Biochemist: What are we starting from, and how does it sit on the target?

Structural biologist: The target is a host attachment protein from the Parcubacteria group, possibly just one domain of it. All structures and outcomes here are computed predictions, not measurements.

Target sequence: MKISQKFPQFEKEKALIIVAGRLETDFHIAFGGEITKVASFKITKPRYSDREGFVARASGGKAVSGGPSYSIDKEKINSDFLKVFKEKIKPFSQDKKIGRVYLFAESHVVNEIQKFLPVNLKNKIKEVVRGNYSKNHLFDLLEIISAKRS

Starting design, a 91-residue helical minibinder: SERERELEREDRRLKKEVGVIYHSISDLMEALGGDASDLQPFVDNLDEMLMSAYDEDNIEERVAKLRDAEKFAKFVLAKLERREEEVEEAQ

Folding the sequences together gives this model.
């Protein structure tokens, strides 16, 4: 995707833009006036809706989703997220042309991501934008990056 | 002015809606791969529309361009969703 002339063109060095949502993360490289999604992953969420509907029809008894079950699944979702993130970030730590890192993530995810970032990438973080931006268009993200640099 | 604040709210609303639709389009294009390659020109046109909208400094013109982009994005998404159904039925 071409970067609009309104935004930074990233001519000197690659920028790694990490967009971590609740169940997914996208990795973008911005360089030479172009931005491209170069990696992504998604975490399979629990089947609470299917589970509730299926059990209610099959047994005539009631299965209750939520409560303790919800709390356990949230911890597993977070653990699975960080495991996959650690695997997916490794190739970027080996790319010496990456000179800038931008991280879009919610506060609790930011702390965990920073623990697992290789030192060479952590030292290149230019901005941490707190929130879930997984559904924002890349131009919205570039607009935020541009505004914070002034 | 109140008019300007209304336009700013509409601008933000449209960008949010387009972002959601574009994410779904991107996911379907990836999932379908070669089965959706003939639909790539529609995505390319959407990309051009969004670049034109984001380059527009006049907020009234930008909102109009974003409304057009949203309508076209919904059209592209509907074509991809239909293609997904066709591929699933053939399996």
């Amino acid at each position: 995707m071409k970067i609009s002339q309104k935004f930074p063109q990233f001519e000197k060095e690659k920028a790694l833009i990490i967009v971590a949502g609740r169940l997914e993360t996208d990795f973008h490289i911005a360089f030479g006036g172009e931005i491209t999604k170069v990696a992504s992953f998604k975490i399979t969420k629990p089947r609470y809706s299917d589970r509730e509907g299926f059990v209610a029809r099959a047994s005539g008894g009631k299965a209750v989703s939520g409560g303790p079950s919800y709390s356990i699944d949230k911890e597993k979702i977070n653990s699975d997220f960080l495991k996959v993130f650690k695997e997916k970030i490794k190739p970027f730590s080996q790319d010496k042309k990456i000179g800038r890192v931008y991280l879009f993530a919610e506060s609790h995810v930011v702390n965990e991501i920073q623990k697992f970032l290789p030192v060479n990438l952590k030292n290149k973080i230019k901005e941490v934008v707190r929130g879930n931006y997984s559904k924002n268009h890349l131009f919205d993200l570039l607009e935020i990056i541009s505004a914070k640099r002034s | 002015s109140e008019r300007e604040r209304e336009l700013e709210r509409e601008d933000r609303r449209l960008k949010k809606e387009v972002g959601v639709i574009y994410h779904s389009i991107s996911d379907l294009m990836e999932a379908l791969g070669g089965d959706a390659s003939d639909l790539q020109p529609f995505v390319d046109n959407l990309d051009e529309m969004l670049m034109s909208a984001y380059d527009e400094d006049n907020i009234e013109e930008r909102v109009a361009k974003l409304r057009d982009a949203e309508k076209f994005a919904k059209f592209v998404l509907a074509k991809l969703e239909r293609r997904e159904e066709e591929v699933e039925e053939a399996q």

On the binder's first helix, Val20 makes a backbone hydrogen bond with target Lys135, Tyr22 rests against Met1 and His137, and His23 hydrogen-bonds to Glu24. Binder Lys15, Asp27 and Glu30 form salt bridges with target Glu143, Lys42 and Lys37, respectively.

On the second helix, Leu50 meets target His137, Met51 lies against Lys2, Tyr54 covers Phe139 and Asp140, and Asp55 hydrogen-bonds to Ser4. Just beyond, binder Asp57 pairs with target Lys6.

Biochemist: What does D55E do, in the binder's second helix?

Structural biologist: Predicted binding is weaker. Asp55 hydrogen-bonds to target Ser4, whereas the glutamate variant has no reliable placement on the target. The charge is unchanged, so the extra methylene may carry the carboxylate past its partner. Asp55 stays.

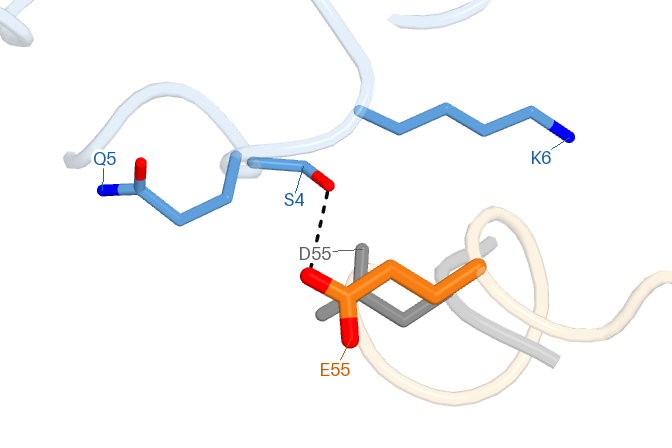
D55E beside target Ser4, Gln5 and Lys6, with the old side chain in gray, the new one in orange and the target's residues in blue. The close-ups each come from a single predicted structure, whose polar contacts are dashed; the text counts only contacts that most of the models share.

Biochemist: And M51Q, one turn back along that helix?

Structural biologist: It ranks far worse. Met51 lies against target Lys2, and with glutamine the predicted arrangement becomes uncertain. The side chains are similar in length, which suggests that a polar amide is a poor replacement for a nonpolar group here.

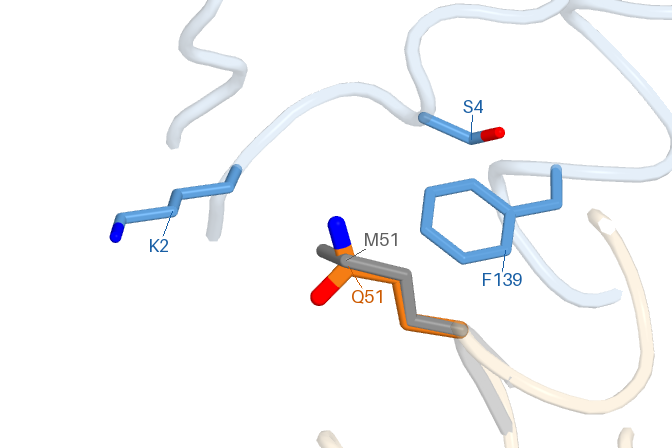
M51Q laid onto the earlier design's pose, with target Lys2, Ser4 and Phe139.

Biochemist: What about M51L?

Structural biologist: Predicted binding is much stronger. Leu51 keeps the contact with target Lys2 and also reaches Ser4 and Phe139, while binder Asp55 gains a hydrogen bond to the backbone of target Gln5. The compact, branched hydrocarbon probably fits this patch more snugly than flexible methionine. This becomes the best design so far, and we carry Leu51 forward.

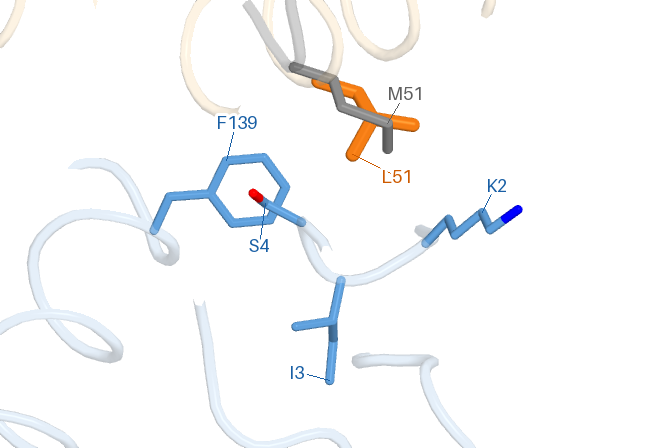
M51L with target Lys2, Ile3, Ser4 and Phe139.

Biochemist: How does D47Q fare, earlier in the same helix?

Structural biologist: It is predicted to impair binding severely. Asp47 only grazes target Met1, yet the glutamine variant has no dependable docking position. So faint a contact doesn't explain the loss, though aspartate's charge or short length may matter.

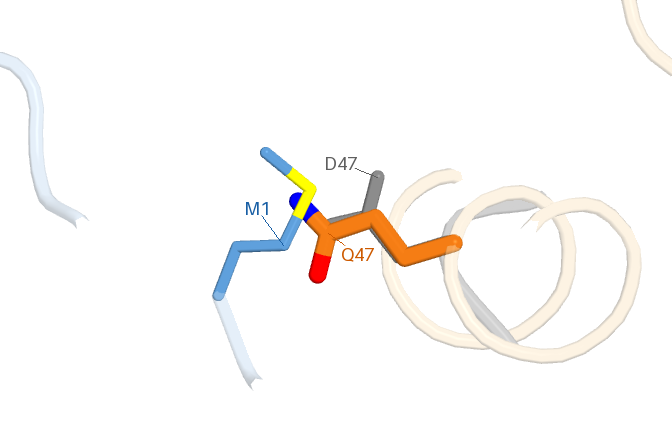
D47Q beside target Met1.

Biochemist: Back at position 51, what happens with L51H?

Structural biologist: That ranks far below the best design so far. Leucine's contacts with target Lys2, Ser4 and Phe139 give way to an uncertain complex. As with glutamine, I suspect that polar atoms are costly to bury at this spot.

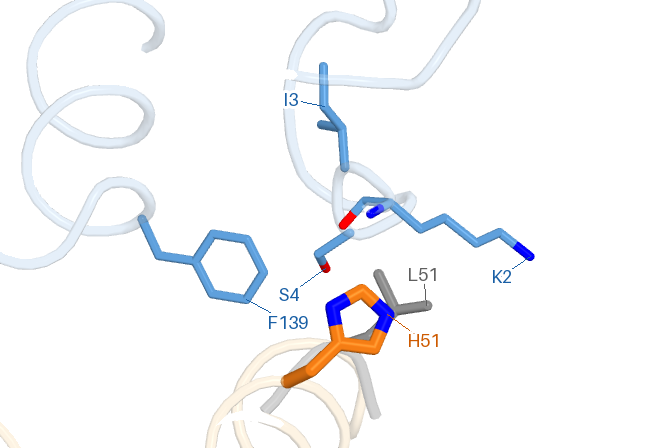
L51H with target Lys2, Ile3, Ser4 and Phe139.

Biochemist: And L51W?

Structural biologist: It is predicted to bind much worse, and its placement is unreliable. Tryptophan offers plenty of nonpolar surface, but its rigid double ring is probably too large for the space leucine occupies among target Lys2, Ser4 and Phe139. Size seems to matter alongside hydrophobicity, and Leu51 remains.

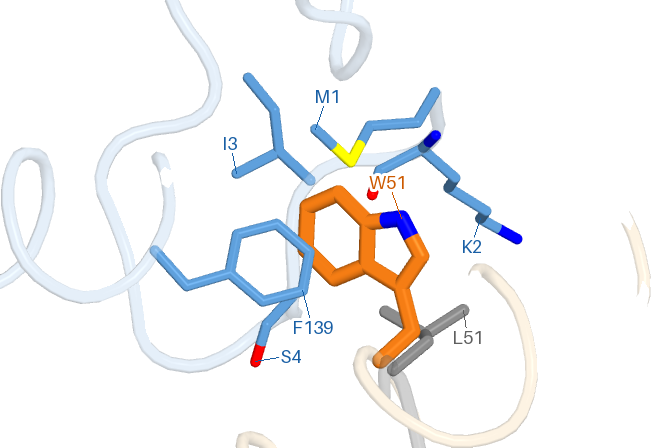
L51W laid onto the earlier design's pose, with target Met1, Lys2, Ile3, Ser4 and Phe139.

Biochemist: What does E56D do, in the loop after the second helix?

Structural biologist: It ranks worse, so Glu56 stays. Both acids make only glancing contact with target Lys6, so the contacts offer no explanation. The shorter side chain might alter the loop's preferred shape, but that is conjecture.

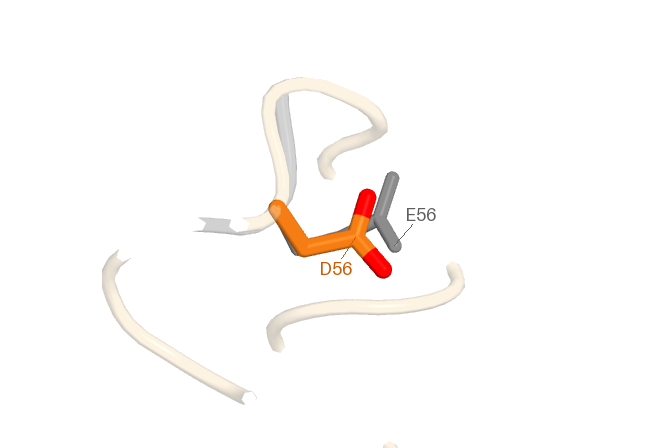
E56D, with no target residue close enough to be drawn.

Biochemist: How about S26T, in the binder's first helix?

Structural biologist: Predicted binding is much weaker. Ser26 hydrogen-bonds to target Lys37, but threonine merely brushes that lysine. Elsewhere, binder Tyr54 loses its packing against target Asp140. Threonine still has a hydroxyl, so its added methyl may turn that group away or nudge the binder out of position.

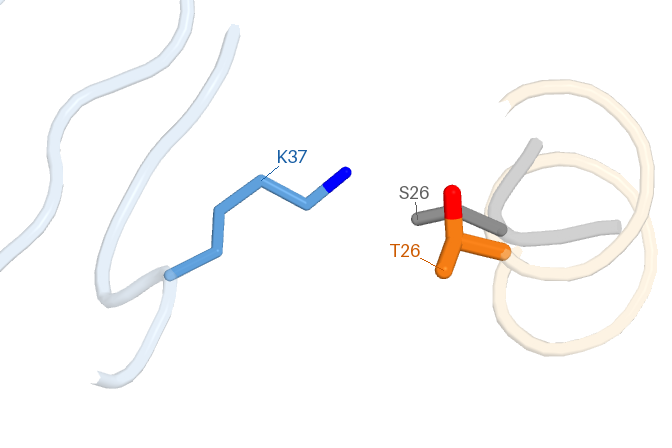
S26T beside target Lys37.

Biochemist: What does the D47L trial show?

Structural biologist: It ranks far worse, with no clear placement on the target. Leucine might seem a natural neighbour for target Met1, which Asp47 only skims, but it fails to help. Like glutamine, it removes a negative charge, which could be the common cause.

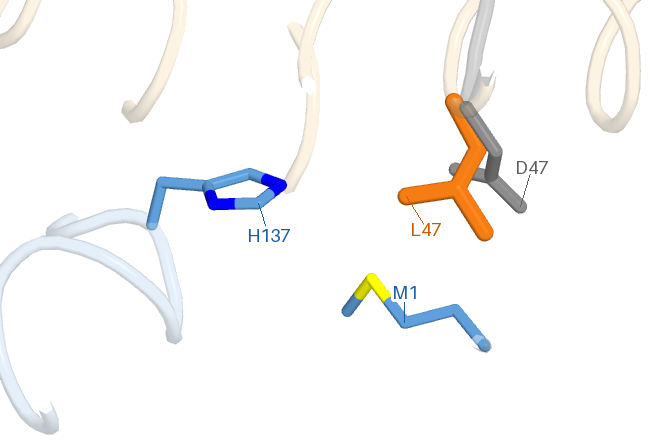
D47L laid onto the earlier design's pose, with target Met1 and His137.

Biochemist: What about reversing a charge in the first helix, with E30R?

Structural biologist: This substitution is predicted to impair binding. Glu30 forms a salt bridge with target Lys37 and a hydrogen bond with Ser40. Arginine keeps a hydrogen bond to Ser40 and finds a new salt bridge with target Asp26, but it also puts positive charge close to Lys37. The new pairing apparently fails to make up for turning an attraction into a repulsion, and Glu30 is retained.

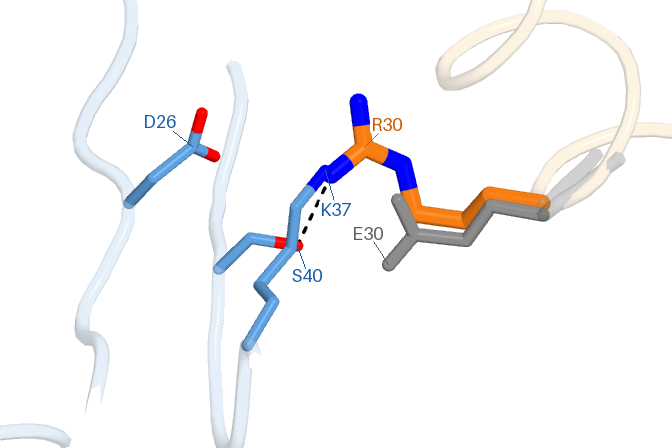
E30R with target Asp26, Lys37 and Ser40.

Biochemist: And S26Y?

Structural biologist: It is predicted to bind far worse. In place of serine's hydrogen bond to target Lys37, we get a complex whose geometry can't be trusted. Threonine and tyrosine both keep a hydroxyl and both add bulk, so I infer that this position needs its hydroxyl on a very small side chain.

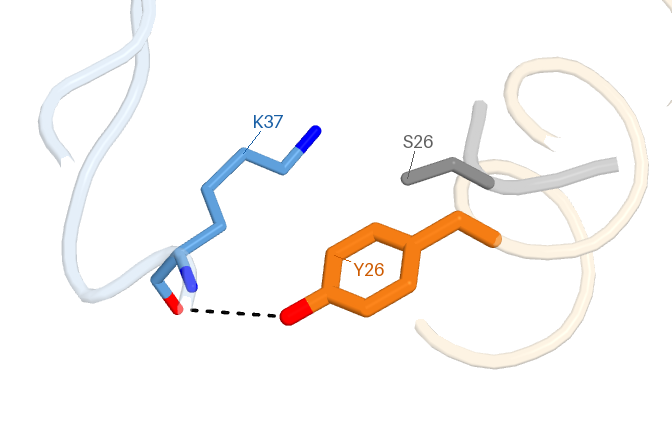
S26Y beside target Lys37.

Biochemist: What comes of Y54V, in the second helix?

Structural biologist: Predicted binding becomes much weaker. Tyr54 nestles against target Phe7, Phe139 and Asp140, and hydrogen-bonds to that aspartate. The valine variant has no convincing docked arrangement. Valine lacks the ring's reach and the hydroxyl alike, so this trial can't tell us which matters more.

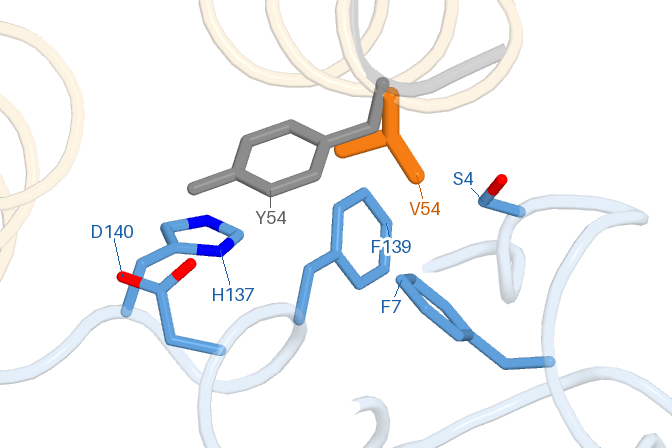
Y54V laid onto the earlier design's pose, with target Ser4, Phe7, His137, Phe139 and Asp140.

Biochemist: How does Y22P do, in the first helix?

Structural biologist: It ranks far worse. Tyr22 leans on target His137, and with proline the binder's position is in doubt. Losing the aromatic ring is a likely cause. Proline also lacks the backbone NH needed for helical hydrogen bonding, so it may distort the helix too.

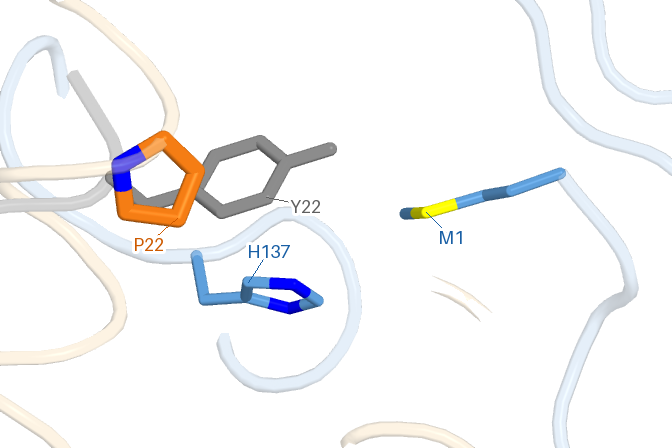
Y22P with target Met1 and His137.

Biochemist: And Y22V, at the same position?

Structural biologist: That is also predicted to impair binding greatly, again without a reliable placement. Valine keeps the backbone NH, so proline's peculiar backbone is unlikely to be the whole story. Both substitutions remove the ring that meets target His137, which points to that contact being important.

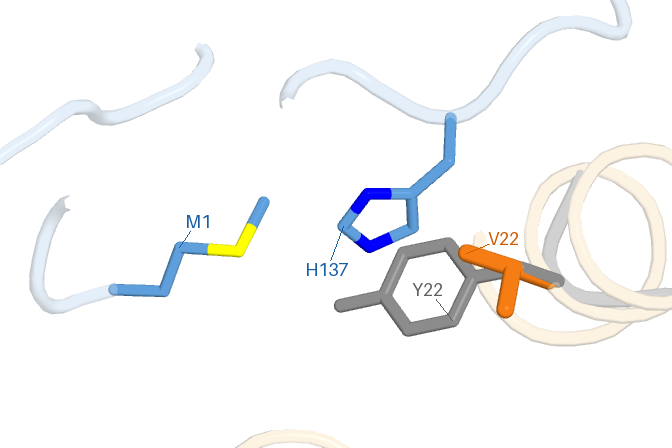
Y22V laid onto the earlier design's pose, with target Met1 and His137.

Biochemist: What happens with D47Y?

Structural biologist: It is predicted to bind much worse. Aspartate's light touch on target Met1 is again replaced by an ill-defined complex. An amide, a hydrocarbon and an aromatic ring all rank far below aspartate here. Each is larger and uncharged, so either property could be responsible, and the contacts don't settle it.

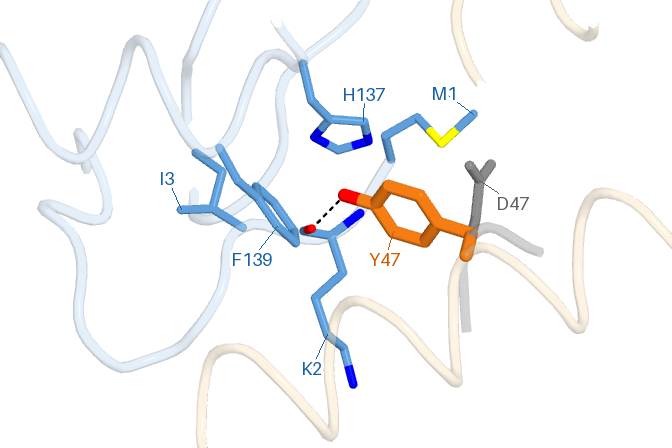
D47Y with target Met1, Lys2, Ile3, His137 and Phe139.

Biochemist: What about V18I, in the first helix?

Structural biologist: It ranks far better and becomes the best design so far. Neither valine nor isoleucine makes a consistent contact with the target, so direct contacts don't account for the gain. Isoleucine adds a carbon and generally suits helices better, so it may improve the binder's own packing or steady the helix that presents Val20, Tyr22 and His23.

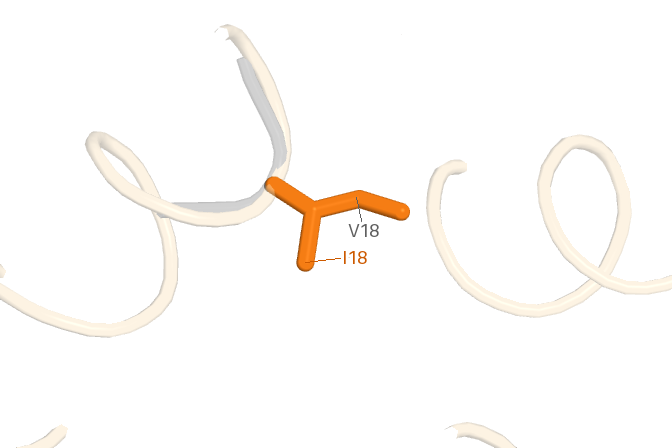
V18I, with no target residue near enough to be drawn.

Biochemist: Which design is best overall?

Structural biologist: The one carrying V18I/M51L. It ranks far better than the starting design, and its interface is predicted with confidence.

Final design: SERERELEREDRRLKKEIGVIYHSISDLMEALGGDASDLQPFVDNLDEMLLSAYDEDNIEERVAKLRDAEKFAKFVLAKLERREEEVEEAQ

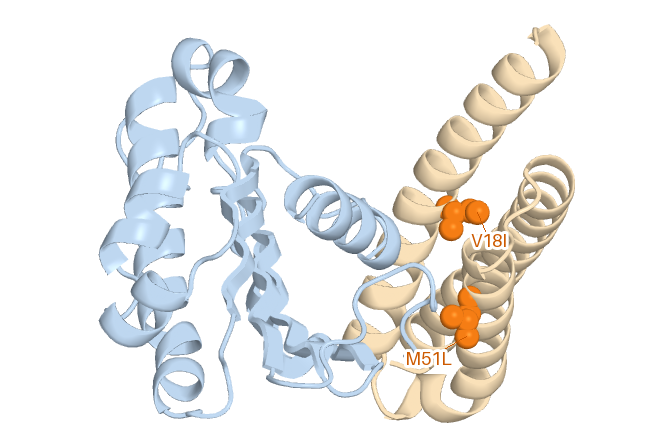
The whole final complex, with the target in pale blue, the binder in pale orange and the side chains that differ from the start as orange spheres.

Biochemist: So what does this target want from a binder?

Structural biologist: On the binder's second helix, the predictions favor a medium-sized, nonpolar side chain at 51, with leucine fitting against target Lys2, Ser4 and Phe139. They favor tyrosine at 54, meeting target Phe7 and Phe139 and hydrogen-bonding to Asp140. Short acids are preferred at 55, by target Ser4 and Gln5, and at 47, by Met1. In the following loop, glutamate outranks aspartate at 56.

On the first helix, they favor tyrosine at 22 against target His137, with a small serine at 26 and a negative glutamate at 30 both engaging target Lys37. Isoleucine at 18 appears to help indirectly.

Binder Val20, His23, Asp27, Leu50 and Asp57 also contribute contacts, with target Lys135, Glu24, Lys42, His137 and Lys6 respectively, but no trial tests them.

The predictions argue against polar or oversized residues at 51, extra bulk at 26, positive charge at 30, larger neutral residues at 47, a longer acid at 55, and removing the ring at 22 or 54.